The target was a DUF4348 domain-containing protein from Pseudoduganella: MKFQQIITLFFALSASMPWPAQAAAACPADFKAFVGKFESDPAFQRKHTRFPLAASRIDNQSQDEPFEVKYVIQDTSDKDAQRATWPTRARQASAGLKRTIAPEPGGVRAVTFSQPGTDYMFSFYFKKAGACWALVRFADHSL

The starting binder was a nanobody, numbered sequentially along the chain shown: DVQLQASGGGSVQAGGSLRLSCVASQNISGILFMGWYRQVPGSQRERVALIVEDDTEYAGSVEGRFTISRDNAKNSIYLQMNNLKPEDSAVYYCRAVGFDSYWGQGTQVTVSS

Folding the sequences together gives this model.
């Protein structure tokens, strides 16, 4: 007389895998888009600035030929760090700065700011670093 | 290393014209800007004209009289100097700025009254 069939319920634990990678690297693929983020986001700007930062200015104090003076900015607390600060959009507007992105040789990109009617001119140099860029040099070209 | 050779200086009377030339020793790719500067004895070197890509910029004292231009095929820049004045008398230097900065040798411009 009648065998009772025991139905064994297999509880399959469906582990749902989280699929959105929490963050792809938050680096724009396009350099112009990178510059836009670098300019507008202080935390991103700091993260993508390589310290010690190579820097230069022009010595034009004598009647001799002006010459480049090379120095290093150790960190954001360095006394020279303020001179190598990327100008805010408000500062660019109030000073009438023009911005130019140079054609790249050897994996280096440059962004040059100039103030028309003056000798005020400086550049920020970026190197490709993995999937992103890093600021590696500042140069003040002003006499 | 890049070498810049400036030429075309000379003596002219006030109201005259000169054309300066600056030739680079090699093709300068990645140039951020080029320009002309001048210096009188006892003074610092000063900007006269700049060219950044296709944009030109001038010192106020020369605007409307001087024209900077570039010929990339010849690795050259030029300064056309019209309506010259005695105060334009100086040694003129060309400059190229890329990853490094380069100066040409000077060329003398003398404008007599």
């Amino acid at each position: 007389m009648k065998f009772q069939q025991i139905i064994t319920l297999f509880f399959a634990l469906s582990a749902s895998m989280p699929w959105p990678a929490q963050a792809a690297a938050a680096c724009p693929a396009d350099f112009k888009a990178f510059v836009g983020k670098f300019e507008s986001d202080p935390a991103f700007q700091r993260k993508h600035t390589r310290f010690p930062l190579a820097a230069s200015r022009i010595d034009n104090q004598s009647q001799d030929e002006p010459f480049e003076v090379k120095y290093v900015i150790q960190d954001t607390s360095d006394k020279d760090a303020q001179r190598a600060t990327w100008p805010t959009r408000a500062r660019q507007a109030s000073a009438g700065l023009k911005r130019t992105i140079a054609p790249e040789p050897g994996g280096v990109r440059a962004v040059t700011f100039s103030q028309p009617g003056t000798d005020y001119m400086f550049s920020f140099y970026f190197k490709k670093a993995g999937a992103c860029w890093a600021l590696v040099r500042f140069a003040d070209h002003s006499l | 290393d890049v070498q810049l050779q400036a030429s075309g200086g000379g003596s002219v009377q006030a109201g005259g014209s000169l054309r300066l030339s600056c030739v680079a020793s090699q093709n300068i790719s990645g140039i951020l800007f080029m320009g002309w500067y001048r210096q009188v004895p006892g003074s610092q070197r000063e900007r006269v004209a700049l060219i950044v890509e296709d944009d030109t910029e001038y010192a106020g004292s020369v605007e409307g009289r001087f024209t900077i231009s570039r010929d990339n095929a010849k690795n050259s820049i030029y300064l056309q100097m019209n309506n010259l004045k005695p105060e334009d008398s100086a040694v003129y230097y060309c400059r190229a700025v890329g990853f490094d900065s380069y100066w040409g040798q000077g060329t003398q411009v003398t404008v007599s009254s």

All structures and binding effects described here were predicted by computation, not measured.

In the first trial, G30→F/R95→F, the binder's predicted affinity fell steeply relative to the starting design. G30, in CDR1, had made no lasting contact, while R95, in CDR3, had hydrogen-bonded to the backbone of target H141. A phenylalanine side chain cannot donate that bond, but the variant could not be placed reliably on the target, and the effects of the two substitutions could not be separated. The starting design stayed.

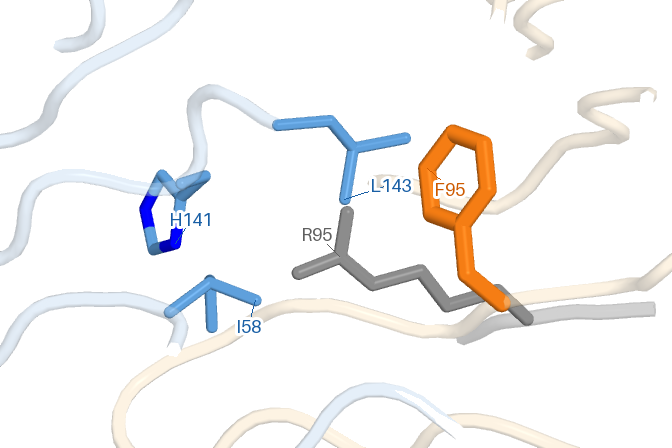
R95→F beside target I58, H141 and L143, with the old side chain in gray, the new one in orange and target residues in blue. Here and below, any dashes link polar atoms that lie close in one sampled model; a bond that most other predictions lack is treated as absent in the text.

The next trial was F99→D, and honestly, the mutant looked like an improvement in predicted binding. In CDR3, F99 had rested against target V108 and Y125, with its backbone hydrogen-bonded to target R137. Aspartate kept the backbone bond, gave up the packing and sat near the like charge of target E104, so the local contacts did not explain the gain. Salt bridges appearing elsewhere, from binder R47 to target D119 and binder D100 to target K70, may have contributed. This became the best design so far.

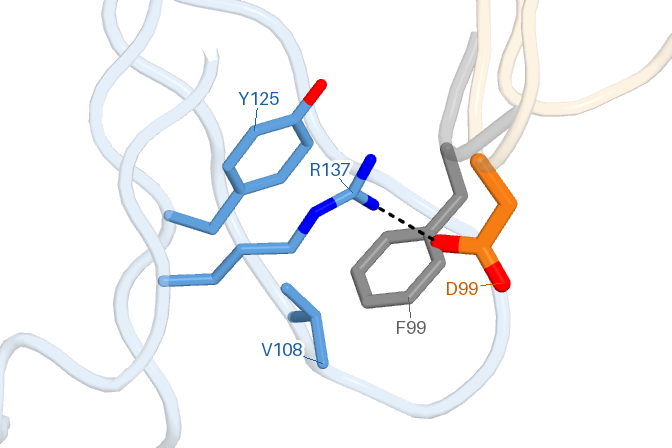
F99→D with target V108, Y125 and R137.

Setting L32→K/E53→P against the best design so far gave the latter a wide advantage in predicted binding. L32, in CDR1, had lain against target A110 and Y125, whereas lysine only grazed target A102 and P103. In CDR2, proline touched target T100 as glutamate had. Binder F33 also traded target H141 for T112. A charged side chain probably suited leucine's nonpolar patch poorly, though proline could also have strained its loop. Neither was kept.

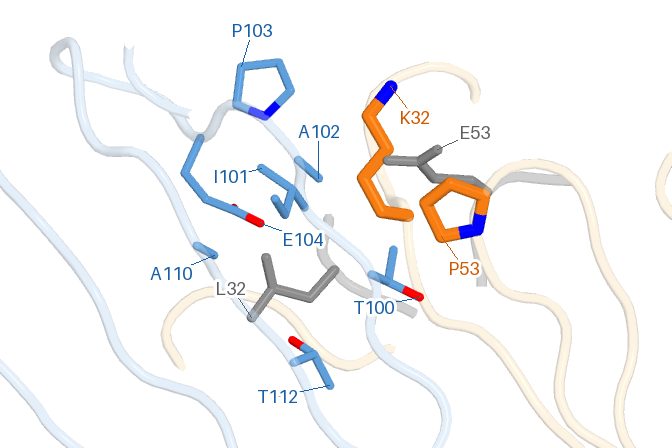
L32→K/E53→P with target T100, A102, P103, A110 and their neighbors.

The binder was then changed by D55→G, and what followed was impaired binding in the prediction. Neither residue held a steady target contact from this CDR2 position, yet binder R47, E53 and V97 lost their respective contacts with target G117, T100 and H141. The effect therefore seemed indirect, perhaps because aspartate helped position the loop. D55 stayed.

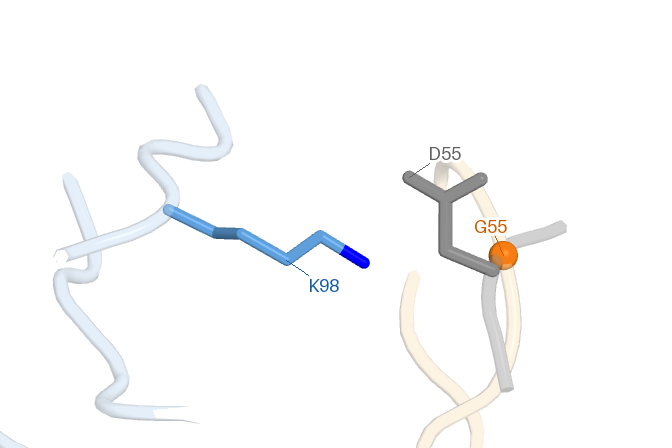
D55→G with target K98.

Following F33→L/D55→Q, computed affinity dropped far below that of the best design so far. The CDR1 ring of F33 had leaned on target M121 and H141, but leucine reached only M121, and binder Q55 merely brushed target K98. Binder L32 also came away from target A110 and Y125, and binder G98 lost its backbone bond to that tyrosine. The ring may have braced this part of the interface, although the change at position 55 could have shared the blame. Both were discarded.

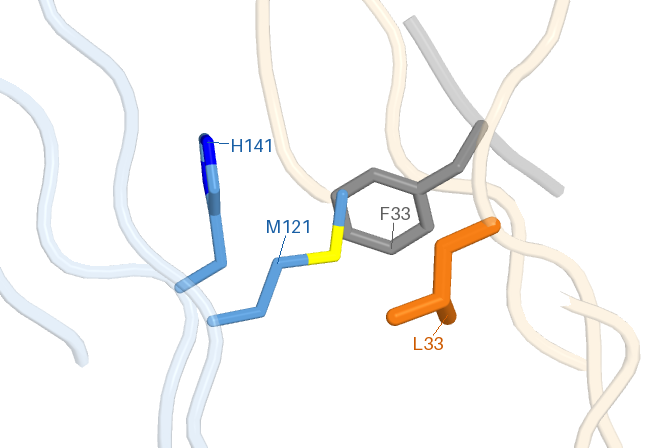
F33→L with target M121 and H141.

The L32→F mutant frankly looked like a long step backward in predicted binding. Phenylalanine still met target A110 and Y125 and added E104, while CDR2 and its flank picked up contacts with target K98, T100 and G117. However, R47 in the binder's framework lost its hydrogen bond to target G117, its packing against T118 and its salt bridge with D119. The bulkier ring may have shifted how the binder sat, and the new contacts evidently did not compensate. Leucine was retained.

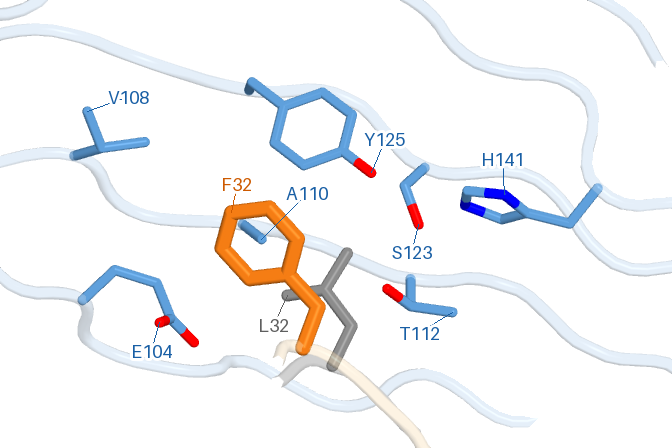
L32→F among target residues including E104, A110 and Y125.

With D55→Y versus the best design so far, the predicted advantage went to the existing design. Tyrosine lay against target K98, where aspartate had had no steady partner, but binder R47 lost the same interactions with target G117, T118 and D119 as in the previous trial. Since both a tiny and a large neutral residue had done worse here, the negative charge near target K98 may have mattered more than size. Aspartate again stayed.

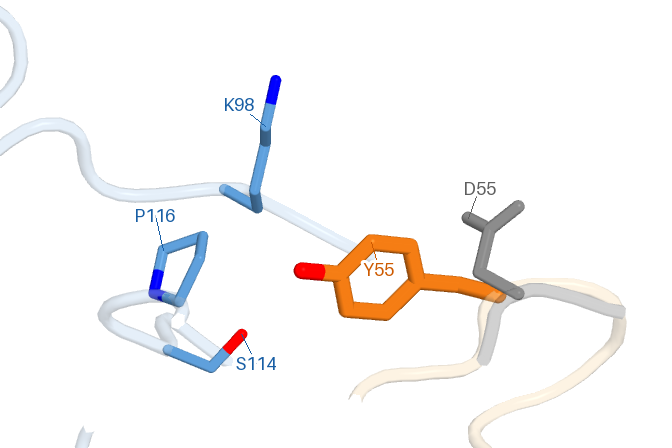
D55→Y with target K98, S114 and P116.

Next the binder received R95→G, and the predicted consequence was severely impaired binding. The side chain that had bonded to the backbone of target H141 was gone, and no dependable bound arrangement emerged. Unlike the first trial, this one isolated position 95. It suggested that arginine was an anchor, whether through that hydrogen bond or by supporting the shape of CDR3, and R95 remained.

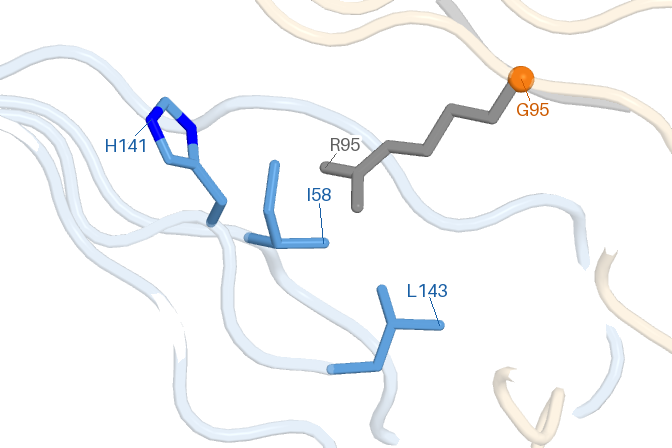
R95→G, with the variant laid onto the earlier design's pose, beside target I58, H141 and L143.

Modelled affinity after L32→F/D99→N decreased relative to the best design so far. Binder F32 touched target A110 but not Y125, N99 only skimmed target R137 where aspartate had made a backbone bond, and binder R47 stopped packing against target D119. Asparagine removed the like charge near target E104, and the setback was milder than with L32→F alone, so it gave no grounds to think asparagine itself harmful. The pair was dropped.

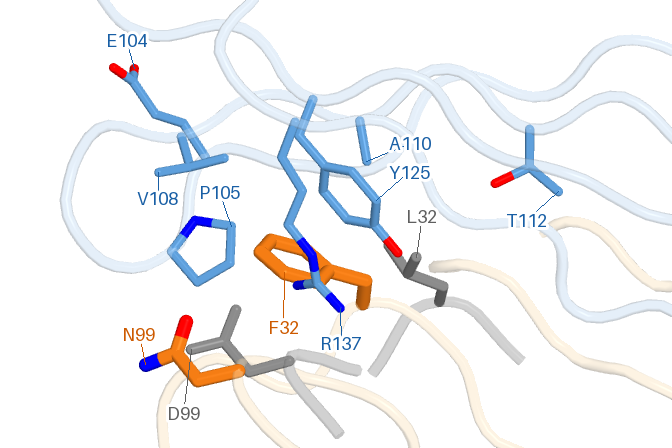
L32→F/D99→N with target E104, A110, Y125, R137 and nearby residues.

The V97→Y/S101→T mutant honestly looked like a step forward in predicted binding. Both sites lay in CDR3. Valine had touched only target H141; tyrosine kept that contact, lay against target E68 and hydrogen-bonded to target E68 and R137. Binder S101 had grazed target E68, and threonine grazed both that residue and target I58. Tyrosine seemed the likelier contributor, since its ring could carry a hydroxyl out to charged partners, but neither substitution was tried alone. Elsewhere, CDR2 gained contacts with target K98, T100 and A102, while binder R45 and R47 gave up some with target N60, G117 and T118. Both substitutions were carried forward.

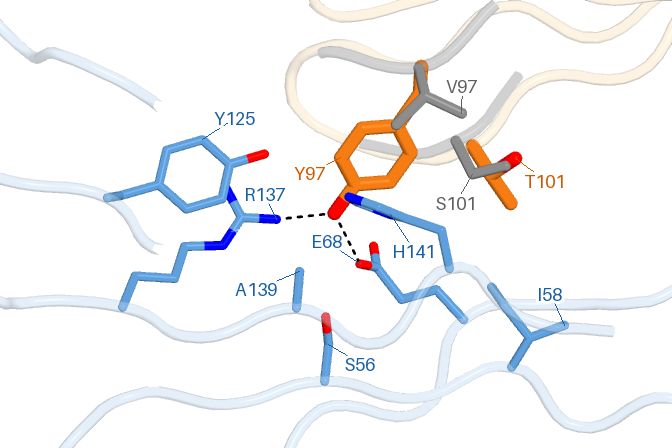
V97→Y/S101→T with target I58, E68, R137, H141 and their surroundings.

F33→I against this new best design so far went heavily against the variant in predicted binding. Where phenylalanine had sat firmly on target M121 and H141, isoleucine made only glancing contact with those residues and with target T112, S123 and Y125. Binder Y97 let go of target E68 and met M121, and binder E53 left target T100. As with leucine earlier, a smaller aliphatic side chain seemed unable to stand in for the flat ring. F33 was kept.

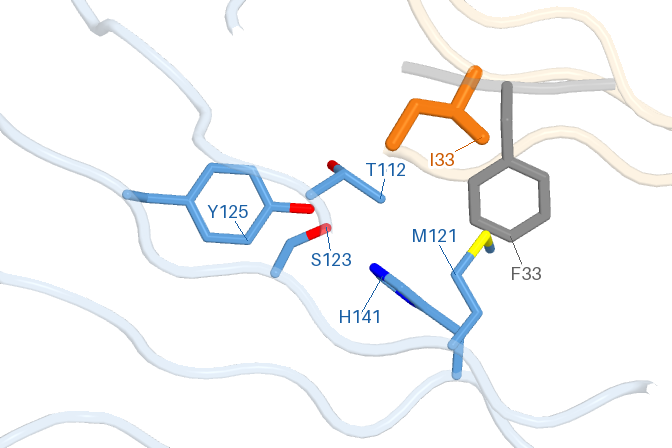
F33→I with target T112, M121, S123, Y125 and H141.

The binder was then altered by G30→N/Y97→F, and a large loss of predicted binding followed. G30 had by now been lightly touching target E104 and P105, and asparagine pressed against the proline. Without the hydroxyl, binder F97 lost the hydrogen bonds to target E68 and R137 and rested on target M121 and H141. Binder E53 and E57 also lost their packing with target T100 and P116. Either the missing hydroxyl or the replaced glycine could have been responsible, and neither substitution survived.

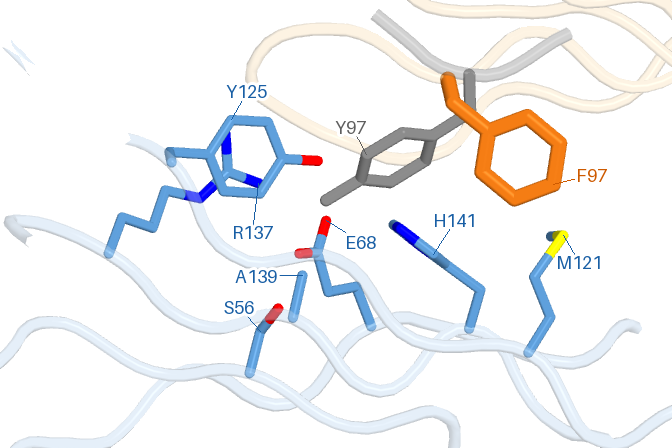
Y97→F among target residues including E68, M121, R137 and H141.

With G30→M alone, expected affinity fell sharply from that of the best design so far. Glycine's light touch on target E104 and P105 gave way to a complex too uncertain to interpret. Every variant with a side chain here had fared badly, which suggested that CDR1 needed either the clearance or the backbone angles that glycine allows. G30 stayed.

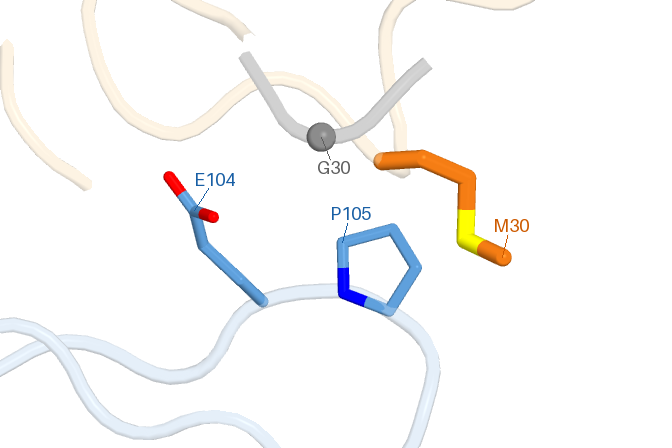
G30→M with target E104 and P105.

The E57→Q mutant, to be honest, looked like a gain in predicted binding. This CDR2 glutamate had hydrogen-bonded to target S114 and lain against target K98 and P116. Glutamine preserved the S114 and P116 contacts, while target K98 exchanged a bond to the backbone of binder T56 for a salt bridge with binder D55. Removing a competing negative charge may have freed the lysine to pair with that aspartate. Q57 was carried forward.

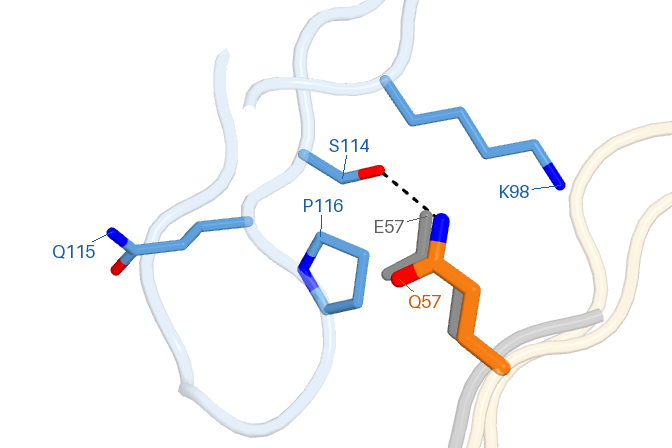
E57→Q with target K98, S114, Q115 and P116.

T56→I versus the best design so far came out as a tie in predicted binding. Threonine, in CDR2, had only brushed target K98, and isoleucine found no lasting partner. The added nonpolar surface apparently had nothing to bury itself against, and threonine was left in place.

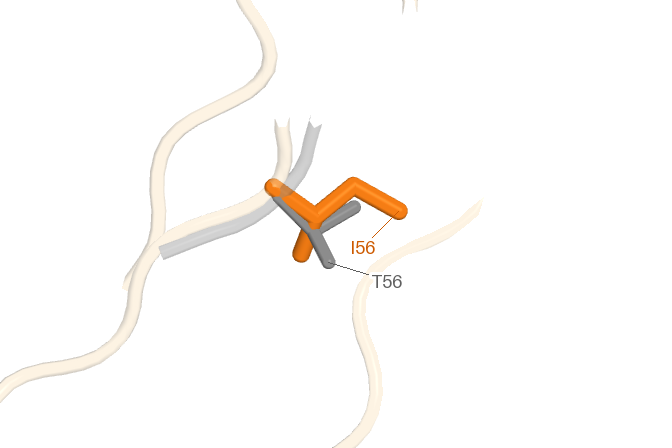
T56→I, with no target residue near enough to be drawn.

The binder was changed by S29→R/V52→L, and what followed was enhanced binding in the prediction. In CDR1, serine had skimmed target P105, and arginine made no steady contact. In CDR2, valine had touched target T100, while the longer leucine reached both T100 and T112. Binder D100 also formed a salt bridge with target K70. Better filling of the space over the two threonines was a plausible explanation, though a longer-range effect of arginine's charge could not be excluded. Both were kept.

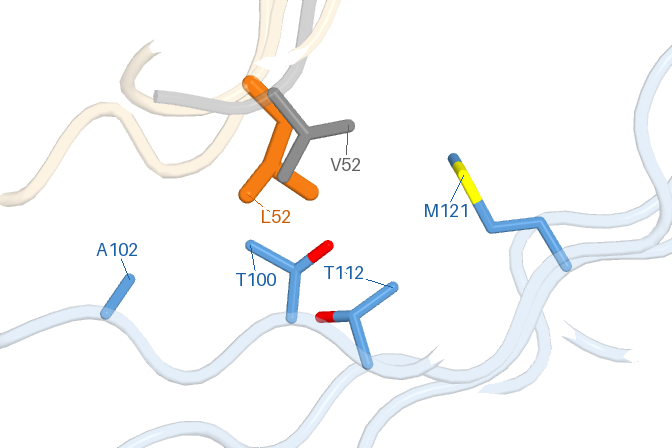
V52→L with target T100, A102, T112 and M121.

The best design overall carried S29→R/V52→L/E57→Q/V97→Y/F99→D/S101→T and was predicted to bind far better than the start, through a confidently modelled interface: DVQLQASGGGSVQAGGSLRLSCVASQNIRGILFMGWYRQVPGSQRERVALILEDDTQYAGSVEGRFTISRDNAKNSIYLQMNNLKPEDSAVYYCRAYGDDTYWGQGTQVTVSS

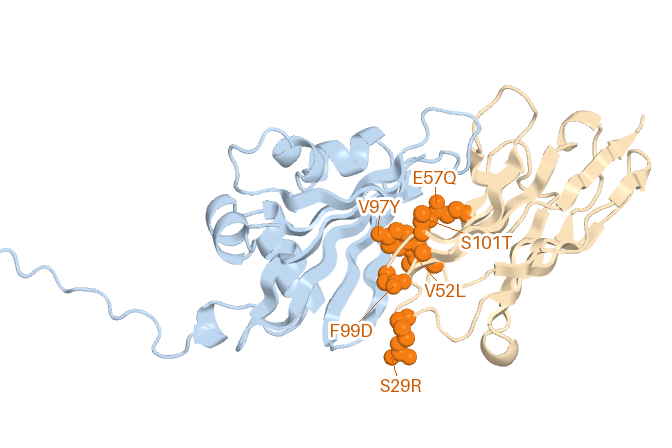
The whole final complex, with the target in pale blue, the binder in pale orange and side chains that differ from the start as orange spheres.

Taken together, the predictions favored a binder with well-fitted nonpolar side chains over the target's strands: L32 on target A110, L52 on target T100 and T112, and the aromatic F33 spanning target M121 and the loop residue H141. Around these they favored specific polar partners, with binder R95 bonding to the backbone of target H141, Y97 reaching target E68 and R137, an acidic D55 facing target K98 and a neutral Q57 beside target S114. At binder position 99, aspartate did better than phenylalanine, though it ended without a steady contact.

The framework carried much of the remaining interface, although no trial tested it. Binder Y37 and W103 covered target L143, R45 and W103 met target E65 and P66, Q39, G42 and Q44 bonded to the target loop bearing N60 and Q63, and binder R47 held target T118 and D119. In the binder, the predictions argued against replacing G30 or R95, trading the F33 ring for an aliphatic side chain, putting a ring or probably a charge at position 32, and removing the acid at position 55.